Client: The target is a CENP-V/GFA domain-containing protein from Pleosporales: MSSTPETKPDSEVSESIQAPAAADTTIEAYGSCLCRAIIFTLTGAPLNTVLCHCSNCGHASGVGFMANSFYAADQLQIKSQPSSTLKTYIDTNTDSGAVLQRQFCGDCGSPLFTRNEKMEGFVVVCSGALEREMGREWKPAMELWCKGRRGWVPEIEGTKMFEEMF

The starting minibinder is: DEAEELRRMFRRIRDSDDEDDDEALREFLQSGFGYAFFMNGPPDDLDDDDVSEEDFQEVLALIARRLRARQ

In silico complex, binder last:
């Protein structure tokens, strides 16, 4: 992940928060959907980077897993979206009652963001939407639901791996 | 076991003053548990110990408040 300090986030906690530093306005990454109707920027480092092999991630991505970056919501800025382009699928397929808002481009279908109304301070960003060098440099720190890893998909070096996770 | 680990994190976040709040919050956010809670919701066994559903909501509200205070 890009390590360049980005503006906005400020840590109130003294020692352990690896949330982006305060007042970092430097754009660290930018991305778009396939048709580029939706353009966005990310400031600061993600809270986490995850490759998830669960069934829902496989269906949402169409490739059998999802490569996701976990951010504080204020790190994401949507720079362009014609008024009807960004669409939301309300995903209620959870036992916890959590309602996920899976956002995608209505013109080209690209999945882009996931939001959760019970955790409005956060957003998940699909790393596949990051522009070339930023997407090429992206790598997961961990893999979740490794028990669901498709047989043709190798383990990623250097990740912390979990057979499940919720 | 994952439920027990999550309960431990939540208790630490709930019970910490300003100084130790960072450690427990960082663990939640960076360990994969924050992401998993966000995407998949809590594990099934969470609500039959000292961590009730109200405790979850209280901790989530605390986390949101801490992140907003950064601005």
């Amino acid at each position: 992940m890009s390590s360049t300090p980005e503006t906005k986030p400020d840590s109130e906690v003294s020692e352990s928060i690896q949330a982006p530093a305060a007042a970092d306005t430097t754009i660290e990454a930018y991305g778009s959907c396939l048709c580029r109707a939706i353009i966005f920027t990310l400031t600061g480092a993600p809270l986490n980077t995850v490759l998830c092999h669960c069934s829902n991630c496989g269906h949402a991505s169409g490739v059998g897993f999802m490569a996701n970056s976990f951010y504080a919501a204020d790190q994401l800025q949507i720079k362009s979206q014609p008024s009807s382009t960004l669409k939301t699928y309300i995903d209620t397929n959870t036992d916890s009652g959590a309602v996920l808002q899976r956002q995608f481009c209505g013109d080209c279908g690209s999945p882009l963001f996931t939001r959760n109304e019970k955790m409005e301070g956060f957003v998940v960003v699909c790393s596949g939407a990051l522009e070339r060098e930023m997407g090429r440099e992206w790598k997961p720190a961990m893999e979740l639901w490794c028990k669901g890893r498709r047989g043709w998909v190798p383990e990623i070096e250097g990740t912390k791996m979990f057979e499940e996770m919720f | 076991d994952e439920a027990e680990e999550l309960r431990r994190m939540f208790r630490r976040i709930r019970d910490s003053d300003d100084e130790d709040d960072d450690e427990a919050l960082r663990e939640f956010l960076q360990s994969g548990f924050g992401y998993a809670f966000f995407m998949n919701g809590p594990p099934d066994d969470l609500d039959d110990d000292d961590v009730s559903e109200e405790d979850f909501q209280e901790v989530l509200a605390l986390i949101a408040r801490r992140l907003r205070a950064r601005q």

Consultant: Every structure and binding change here is a model's prediction, not a measurement.

Client: Estimate whether the binder mutations E2R and Y35A together improve, impair or maintain binding.

Consultant: They likely impair it severely. In the starting design, binder Y35 sits in helix 3, packs against target V50, N68, F70, V124 and L144, and hydrogen-bonds to N68, while binder E2 rests on target M165. The variant has no reliable docked arrangement. Losing the large ring is the natural suspect, but this round cannot separate the mutations.

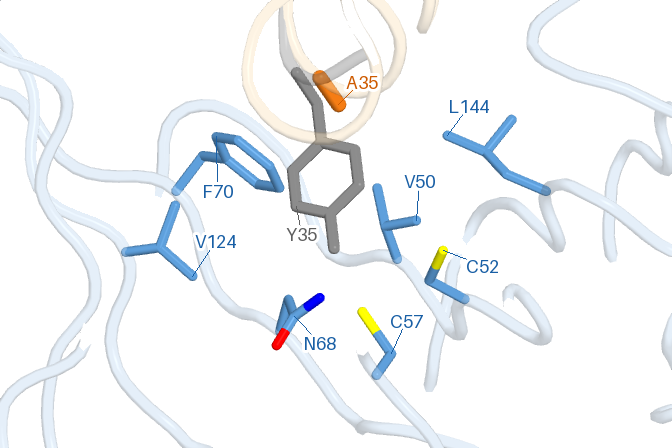
Y35A near target V50, N68, F70 and L144, with the old side chain gray, the new one orange and target residues blue. Here and below, any dashes link polar atoms that lie close in one sampled model; some don't hold up in repeat predictions, and the text doesn't count them.

Client: Which direction does binding move with F33I and A36Y?

Consultant: Downward, in the prediction. Both helix 3 positions originally lie against target M165 and F166. Y36 keeps both contacts, but I33 reaches only F166. This patch may prefer the original pairing of a ring at 33 and a small side chain at 36. The starting design remains the parent.

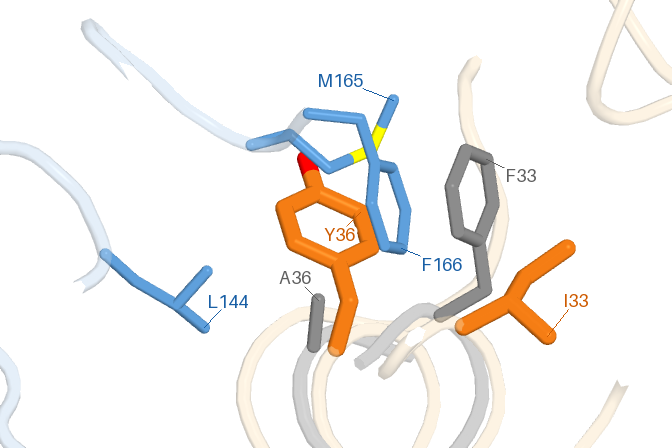
F33I and A36Y beside target L144, M165 and F166.

Client: Would Q30T with S31V make the binder better?

Consultant: Probably not; it looks far worse. Binder Q30 in helix 2 loses its backbone hydrogen bond to target N48, and V31, like the serine, only grazes the target. Binder E2, F33 and N40 also lose hold of target M165. Both new residues branch at the beta carbon, which may unsettle the helix end.

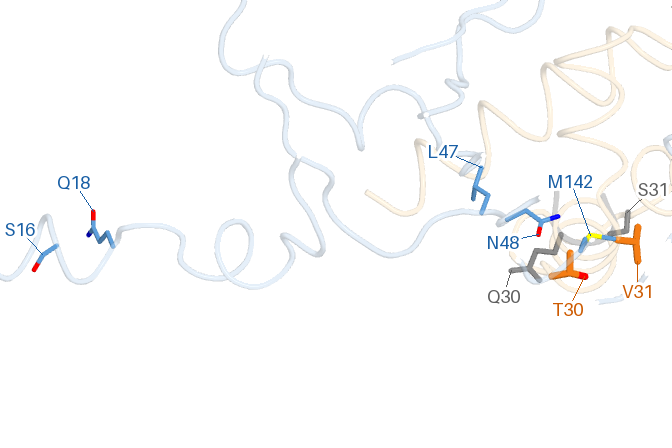
Q30T and S31V near target L47, N48 and M142.

Client: Do E2L and G32A reduce how well the binder holds on?

Consultant: Yes, the predicted hold is reduced. Binder position 2 trades target M165 for F166. Loop residue G32 only brushes the target, whereas A32 presses on its M142 and F162. The binder shifts, and its F33 and N40 lose contacts with M165. Even a methyl group may crowd this turn, though E2L could contribute.

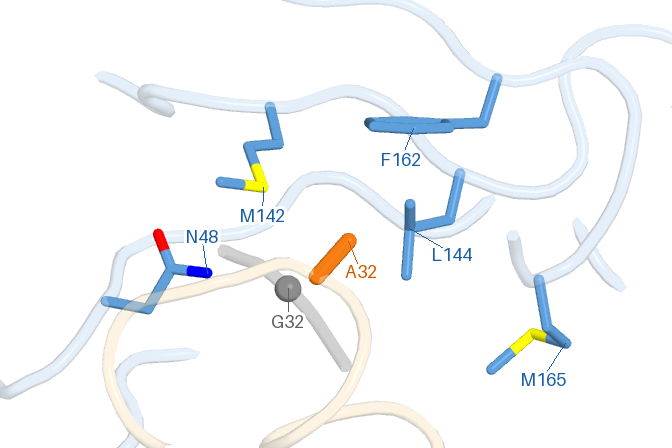
G32A among target N48, M142, F162 and M165.

Client: What is your estimate for R26E with A69E?

Consultant: They likely maintain binding. These positions, in binder helices 2 and 4, have no lasting target contact before or after, which probably explains why the charge changes matter little. The parent is kept.

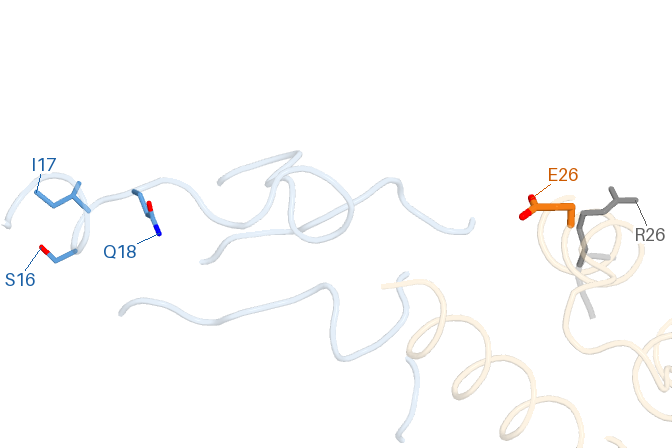
R26E with target S16, I17 and Q18.

Client: Which way does G41N move binding?

Consultant: Sharply downward, by the model. Binder G41, just after helix 3, skims target S96 and F166. N41 packs on target G97, but binder N40 loses its hydrogen bond to the M165 backbone and P42 leaves S96. The loop may depend on glycine's size or flexibility.

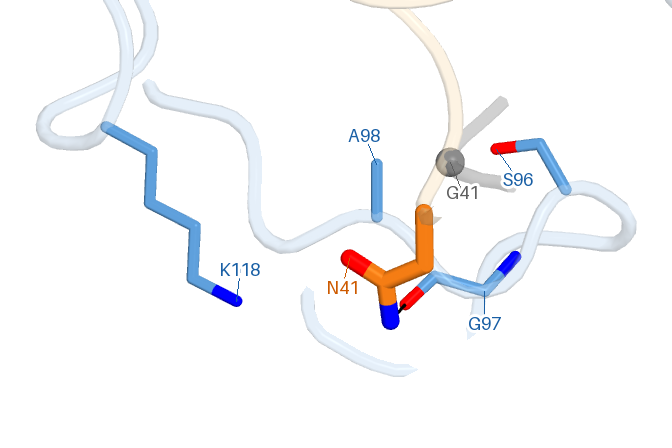
G41N near target S96, G97, A98 and K118.

Client: Would D22E and F37M make a better binder?

Consultant: Probably, yes. Binder position 22, in helix 2, stays clear of the target. In helix 3, F37 rests on target M119, while M37 only lightly touches N116, M119 and F166. Elsewhere, binder L67 gains target L47 and A72, and the backbone hydrogen bond to N48 passes from Q30 to L29. A flexible methionine may let the binder settle better, but neither mutation is isolated. Both enter the new parent.

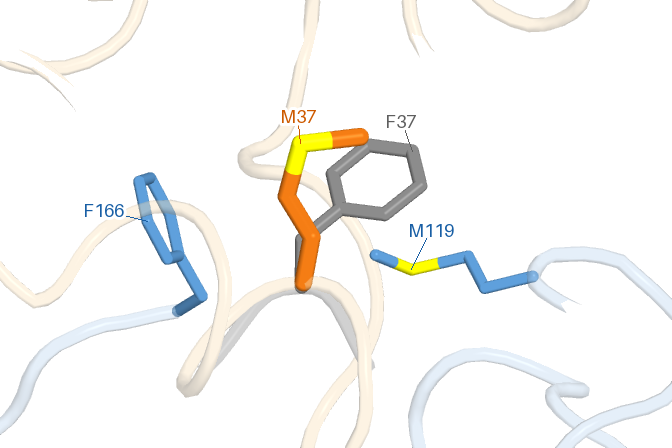
F37M beside target M119 and F166.

Client: Does A36G weaken the hold?

Consultant: Yes, the computed hold is much weaker. Binder A36 fits against target M165 and F166, which glycine scarcely reaches, and binder F33 and N40 lose contacts with M165. Removing the methyl probably leaves a gap and makes helix 3 less stable.

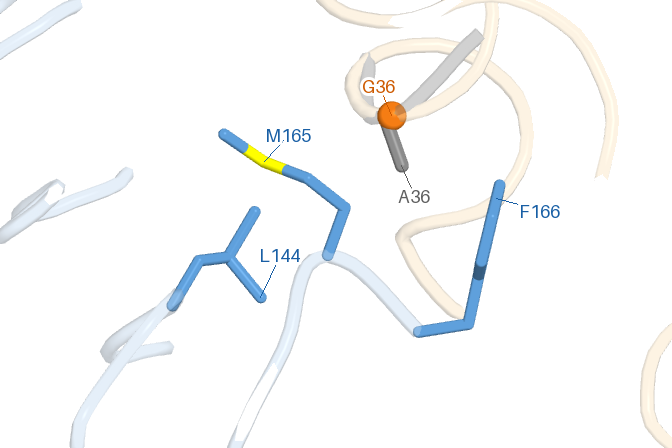
A36G facing target L144, M165 and F166.

Client: Estimate the effect of E2R with S52T.

Consultant: They likely impair binding. In helix 1, binder E2 now only grazes the target, whereas R2 lies on its F162 and F166. Loop position 52 makes no steady contact either way. Binder F33 loses target M165, M39 loses V124, and N40 loses its M165 hydrogen bond, but the contacts do not show which mutation is responsible.

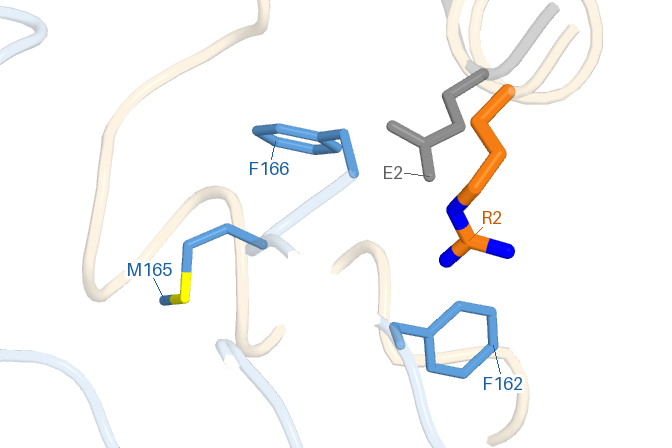
E2R near target F162, M165 and F166.

Client: Where does binding go with L67W?

Consultant: Upward, as predicted. Binder L67 in helix 4 packs on target L47, A72 and F122. Tryptophan instead covers A45, P46 and L47 and hydrogen-bonds to the A45 backbone and Q75. Binder M37 also settles on target M119, and L60 on F122. A broad ring with a hydrogen-bond donor seems to suit this partly polar patch. L67W joins the parent.

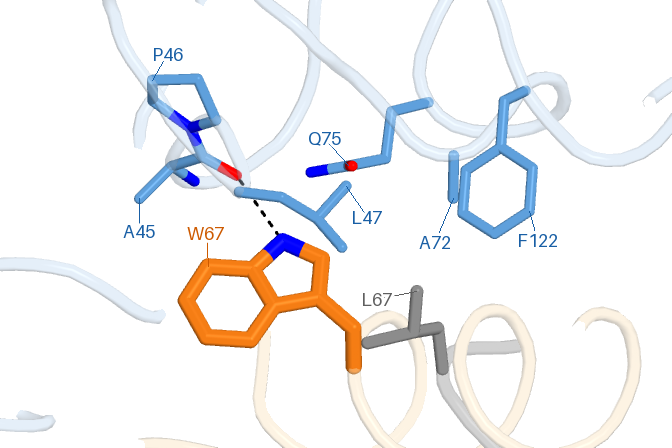
L67W among target A45, P46, L47, A72, Q75 and F122.

Client: Would S31L and N40D improve the binder?

Consultant: Probably not; it looks worse. Binder N40 hydrogen-bonds to target S96 through its backbone, bonds to the M165 backbone and packs on F166. D40 keeps none of this. L31 packs on target F162 and F166, where serine makes glancing contact at most, and the binder docks differently. Aspartate lacks asparagine's side-chain donor, which may matter, as may the bulk at 31.

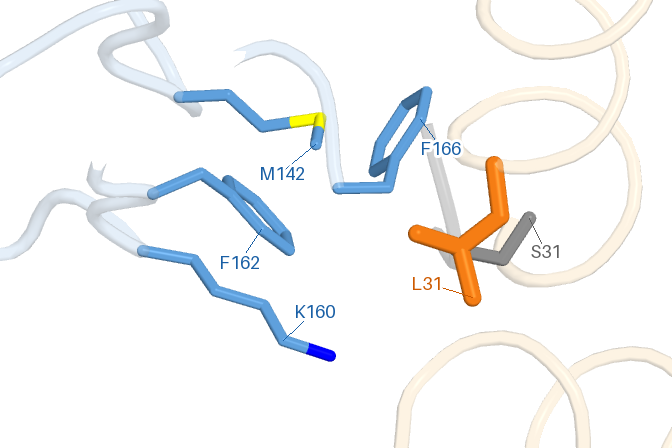
S31L near target M142, K160, F162 and F166.

Client: Do F33L and L60K loosen the hold?

Consultant: Yes, it is predicted to loosen greatly. Binder L33 loses the ring's contacts with target M165 and F166. In helix 4, L60 packs on target M119 and F122, but K60 keeps only M119, and the binder shifts. A smaller side chain on one hydrophobic patch and a charge on another could both be costly.

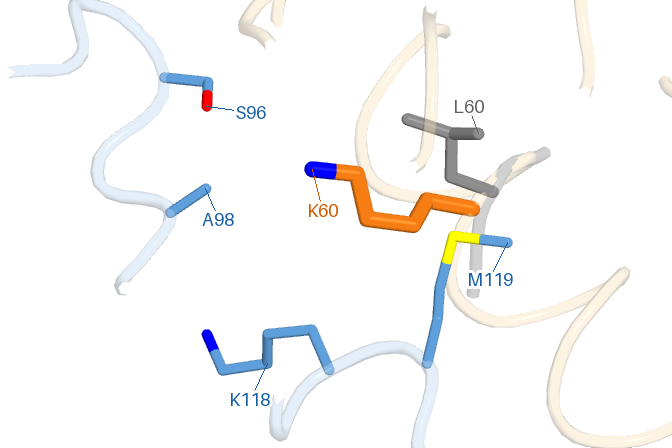
L60K with target S96, A98, K118 and M119, the old binder overlaid on the new pose.

Client: Do you expect E2R with R12A to improve, impair or maintain binding?

Consultant: It likely stays about the same. Binder R2 rests on target F166 as E2 does, and position 12, also in helix 1, is away from the interface. Arginine thus seems tolerable at 2, pointing toward Y35A in the first round. Binder F33's contact and N40's hydrogen bond with target M165 disappear here too, so those losses alone need not be harmful. The parent stays.

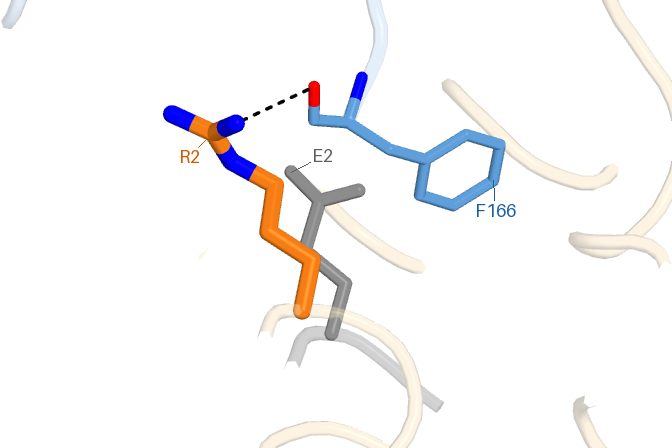
E2R beside target F166.

Client: Which direction does N40H take binding?

Consultant: Downward, in the model. Binder H40 keeps the backbone bond to target S96 and the F166 contact, and adds C54, but lacks the bond to M165. Binder Q57 also loses its bond to the target K118 backbone. With the N40D round, this suggests that a compact, neutral amide fits best.

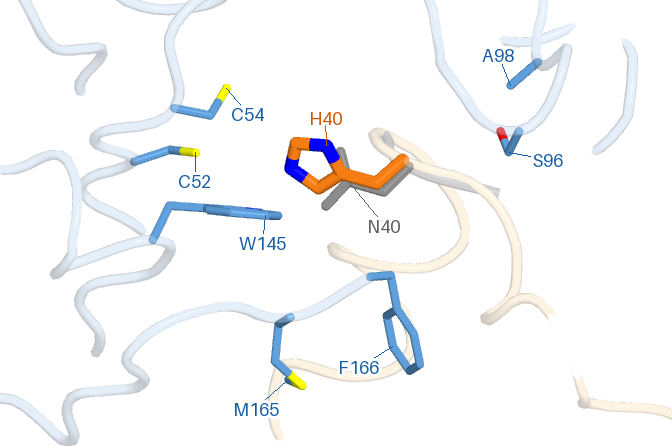
N40H among target C54, S96, M165 and F166.

Client: Would G32V make the binder better?

Consultant: Probably not; it looks worse. Binder V32 packs on target M142, L144, F162 and M165, much more than glycine does, yet L29 loses its backbone bond to target N48 and M37 leaves M119. As with alanine, the added side chain may distort a turn that favors glycine.

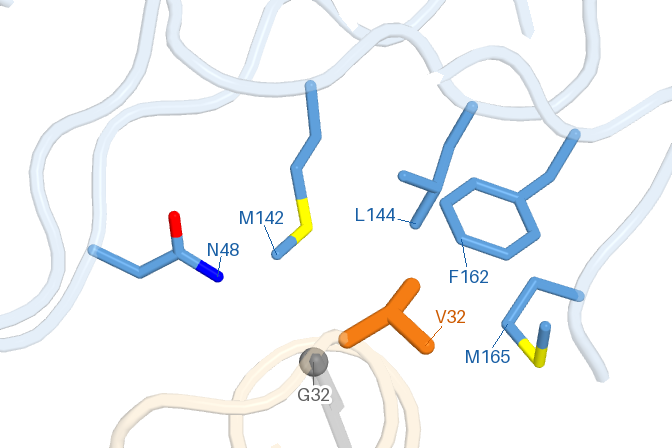
G32V near target N48, M142, L144, F162 and M165.

Client: Does P42W reduce the hold?

Consultant: Yes, the expected hold is reduced. Binder P42 just brushes target F166, and W42 finds no stable partner. Farther away, binder W67 loses its packing and hydrogen bond with target A45. Proline may shape this loop, but the local contacts do not explain the decline.

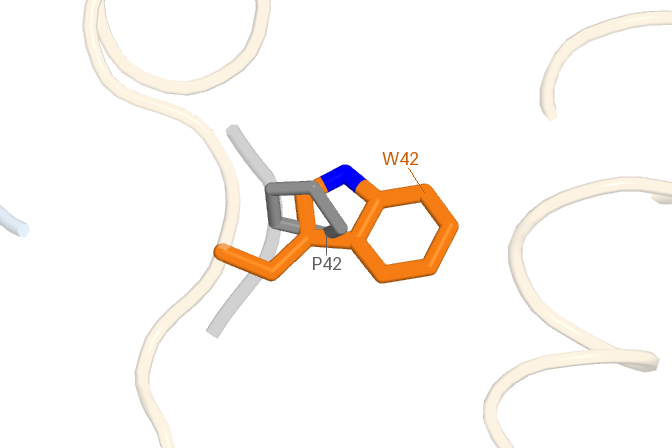
P42W, with no target residue close enough to draw.

Client: Estimate what F33L with P42D does to binding.

Consultant: It likely impairs it badly. Binder L33 keeps target F166 but loses M165. D42 reaches target S96, while its neighbors N40 and P43 come off F166. Every replacement at 33 or 42 accompanies a decline, though position 33 is never changed alone.

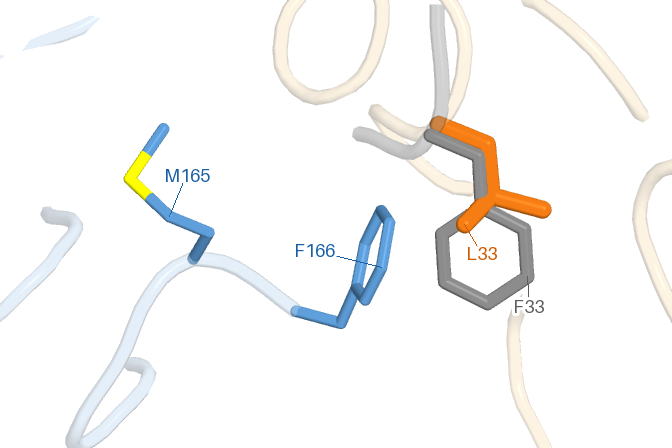
F33L beside target M165 and F166.

Client: How does binding move with D20L and A64L?

Consultant: The prediction moves downward. Binder loop position 20 has no steady target contact with either residue. In helix 4, A64 packs on target F122; L64 adds G121, but binder L60 loses F122. Leucine may crowd its neighbor, although an exposed leucine at 20 could also hurt.

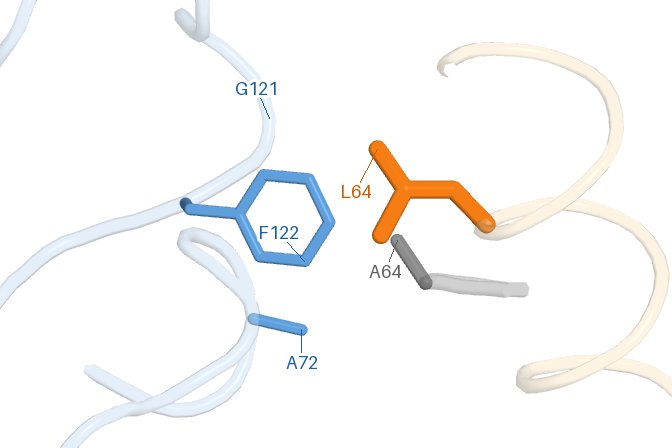
A64L near target A72, G121 and F122.

Client: Which design is best overall?

Consultant: The parent carrying D22E, F37M and L67W, which is predicted to bind far better than the start, with a confidently modelled interface: DEAEELRRMFRRIRDSDDEDDEEALREFLQSGFGYAMFMNGPPDDLDDDDVSEEDFQEVLALIARRWRARQ

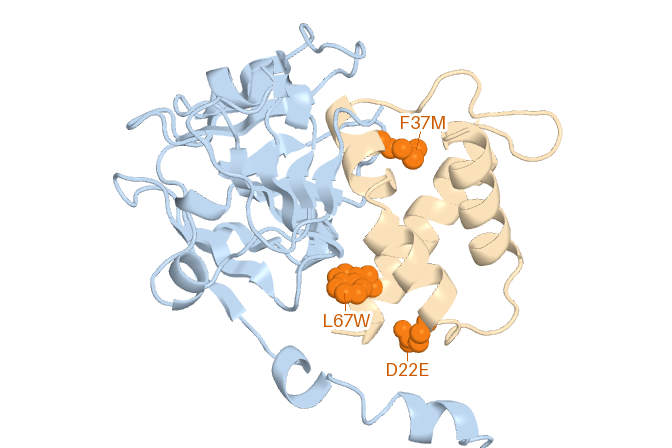
The final complex, with the target pale blue, the binder pale orange and the changed side chains as orange spheres.

Client: What does this target want from a binder?

Consultant: The predictions favor an aromatic core on helix 3. Binder Y35 packs among target V50, F70, V124 and L144 and hydrogen-bonds to N68. Binder F38, never mutated here, lies against target F70, T114 to N116, M119 and F122 to V124. Target M165 and F166 appear best served by phenylalanine at binder position 33, alanine at 36 and asparagine at 40, while methionine at 37 is compatible with target M119.

On helix 4, they favor hydrophobic L60 and I63 and a small A64 against target F122, plus tryptophan at 67 to both pack and hydrogen-bond around target A45 to L47 and Q75. Binder R68 adds a salt bridge to target D74.

They disfavor replacing binder G32, G41 or P42, changing the size of A36, shrinking the rings at 33 and 35, beta-branching at 30 and 31, and charge at 40 or 60, though several of these warnings rest on paired mutations. Extra contact alone is no guide, since larger side chains often touch more of the target while predicted binding falls.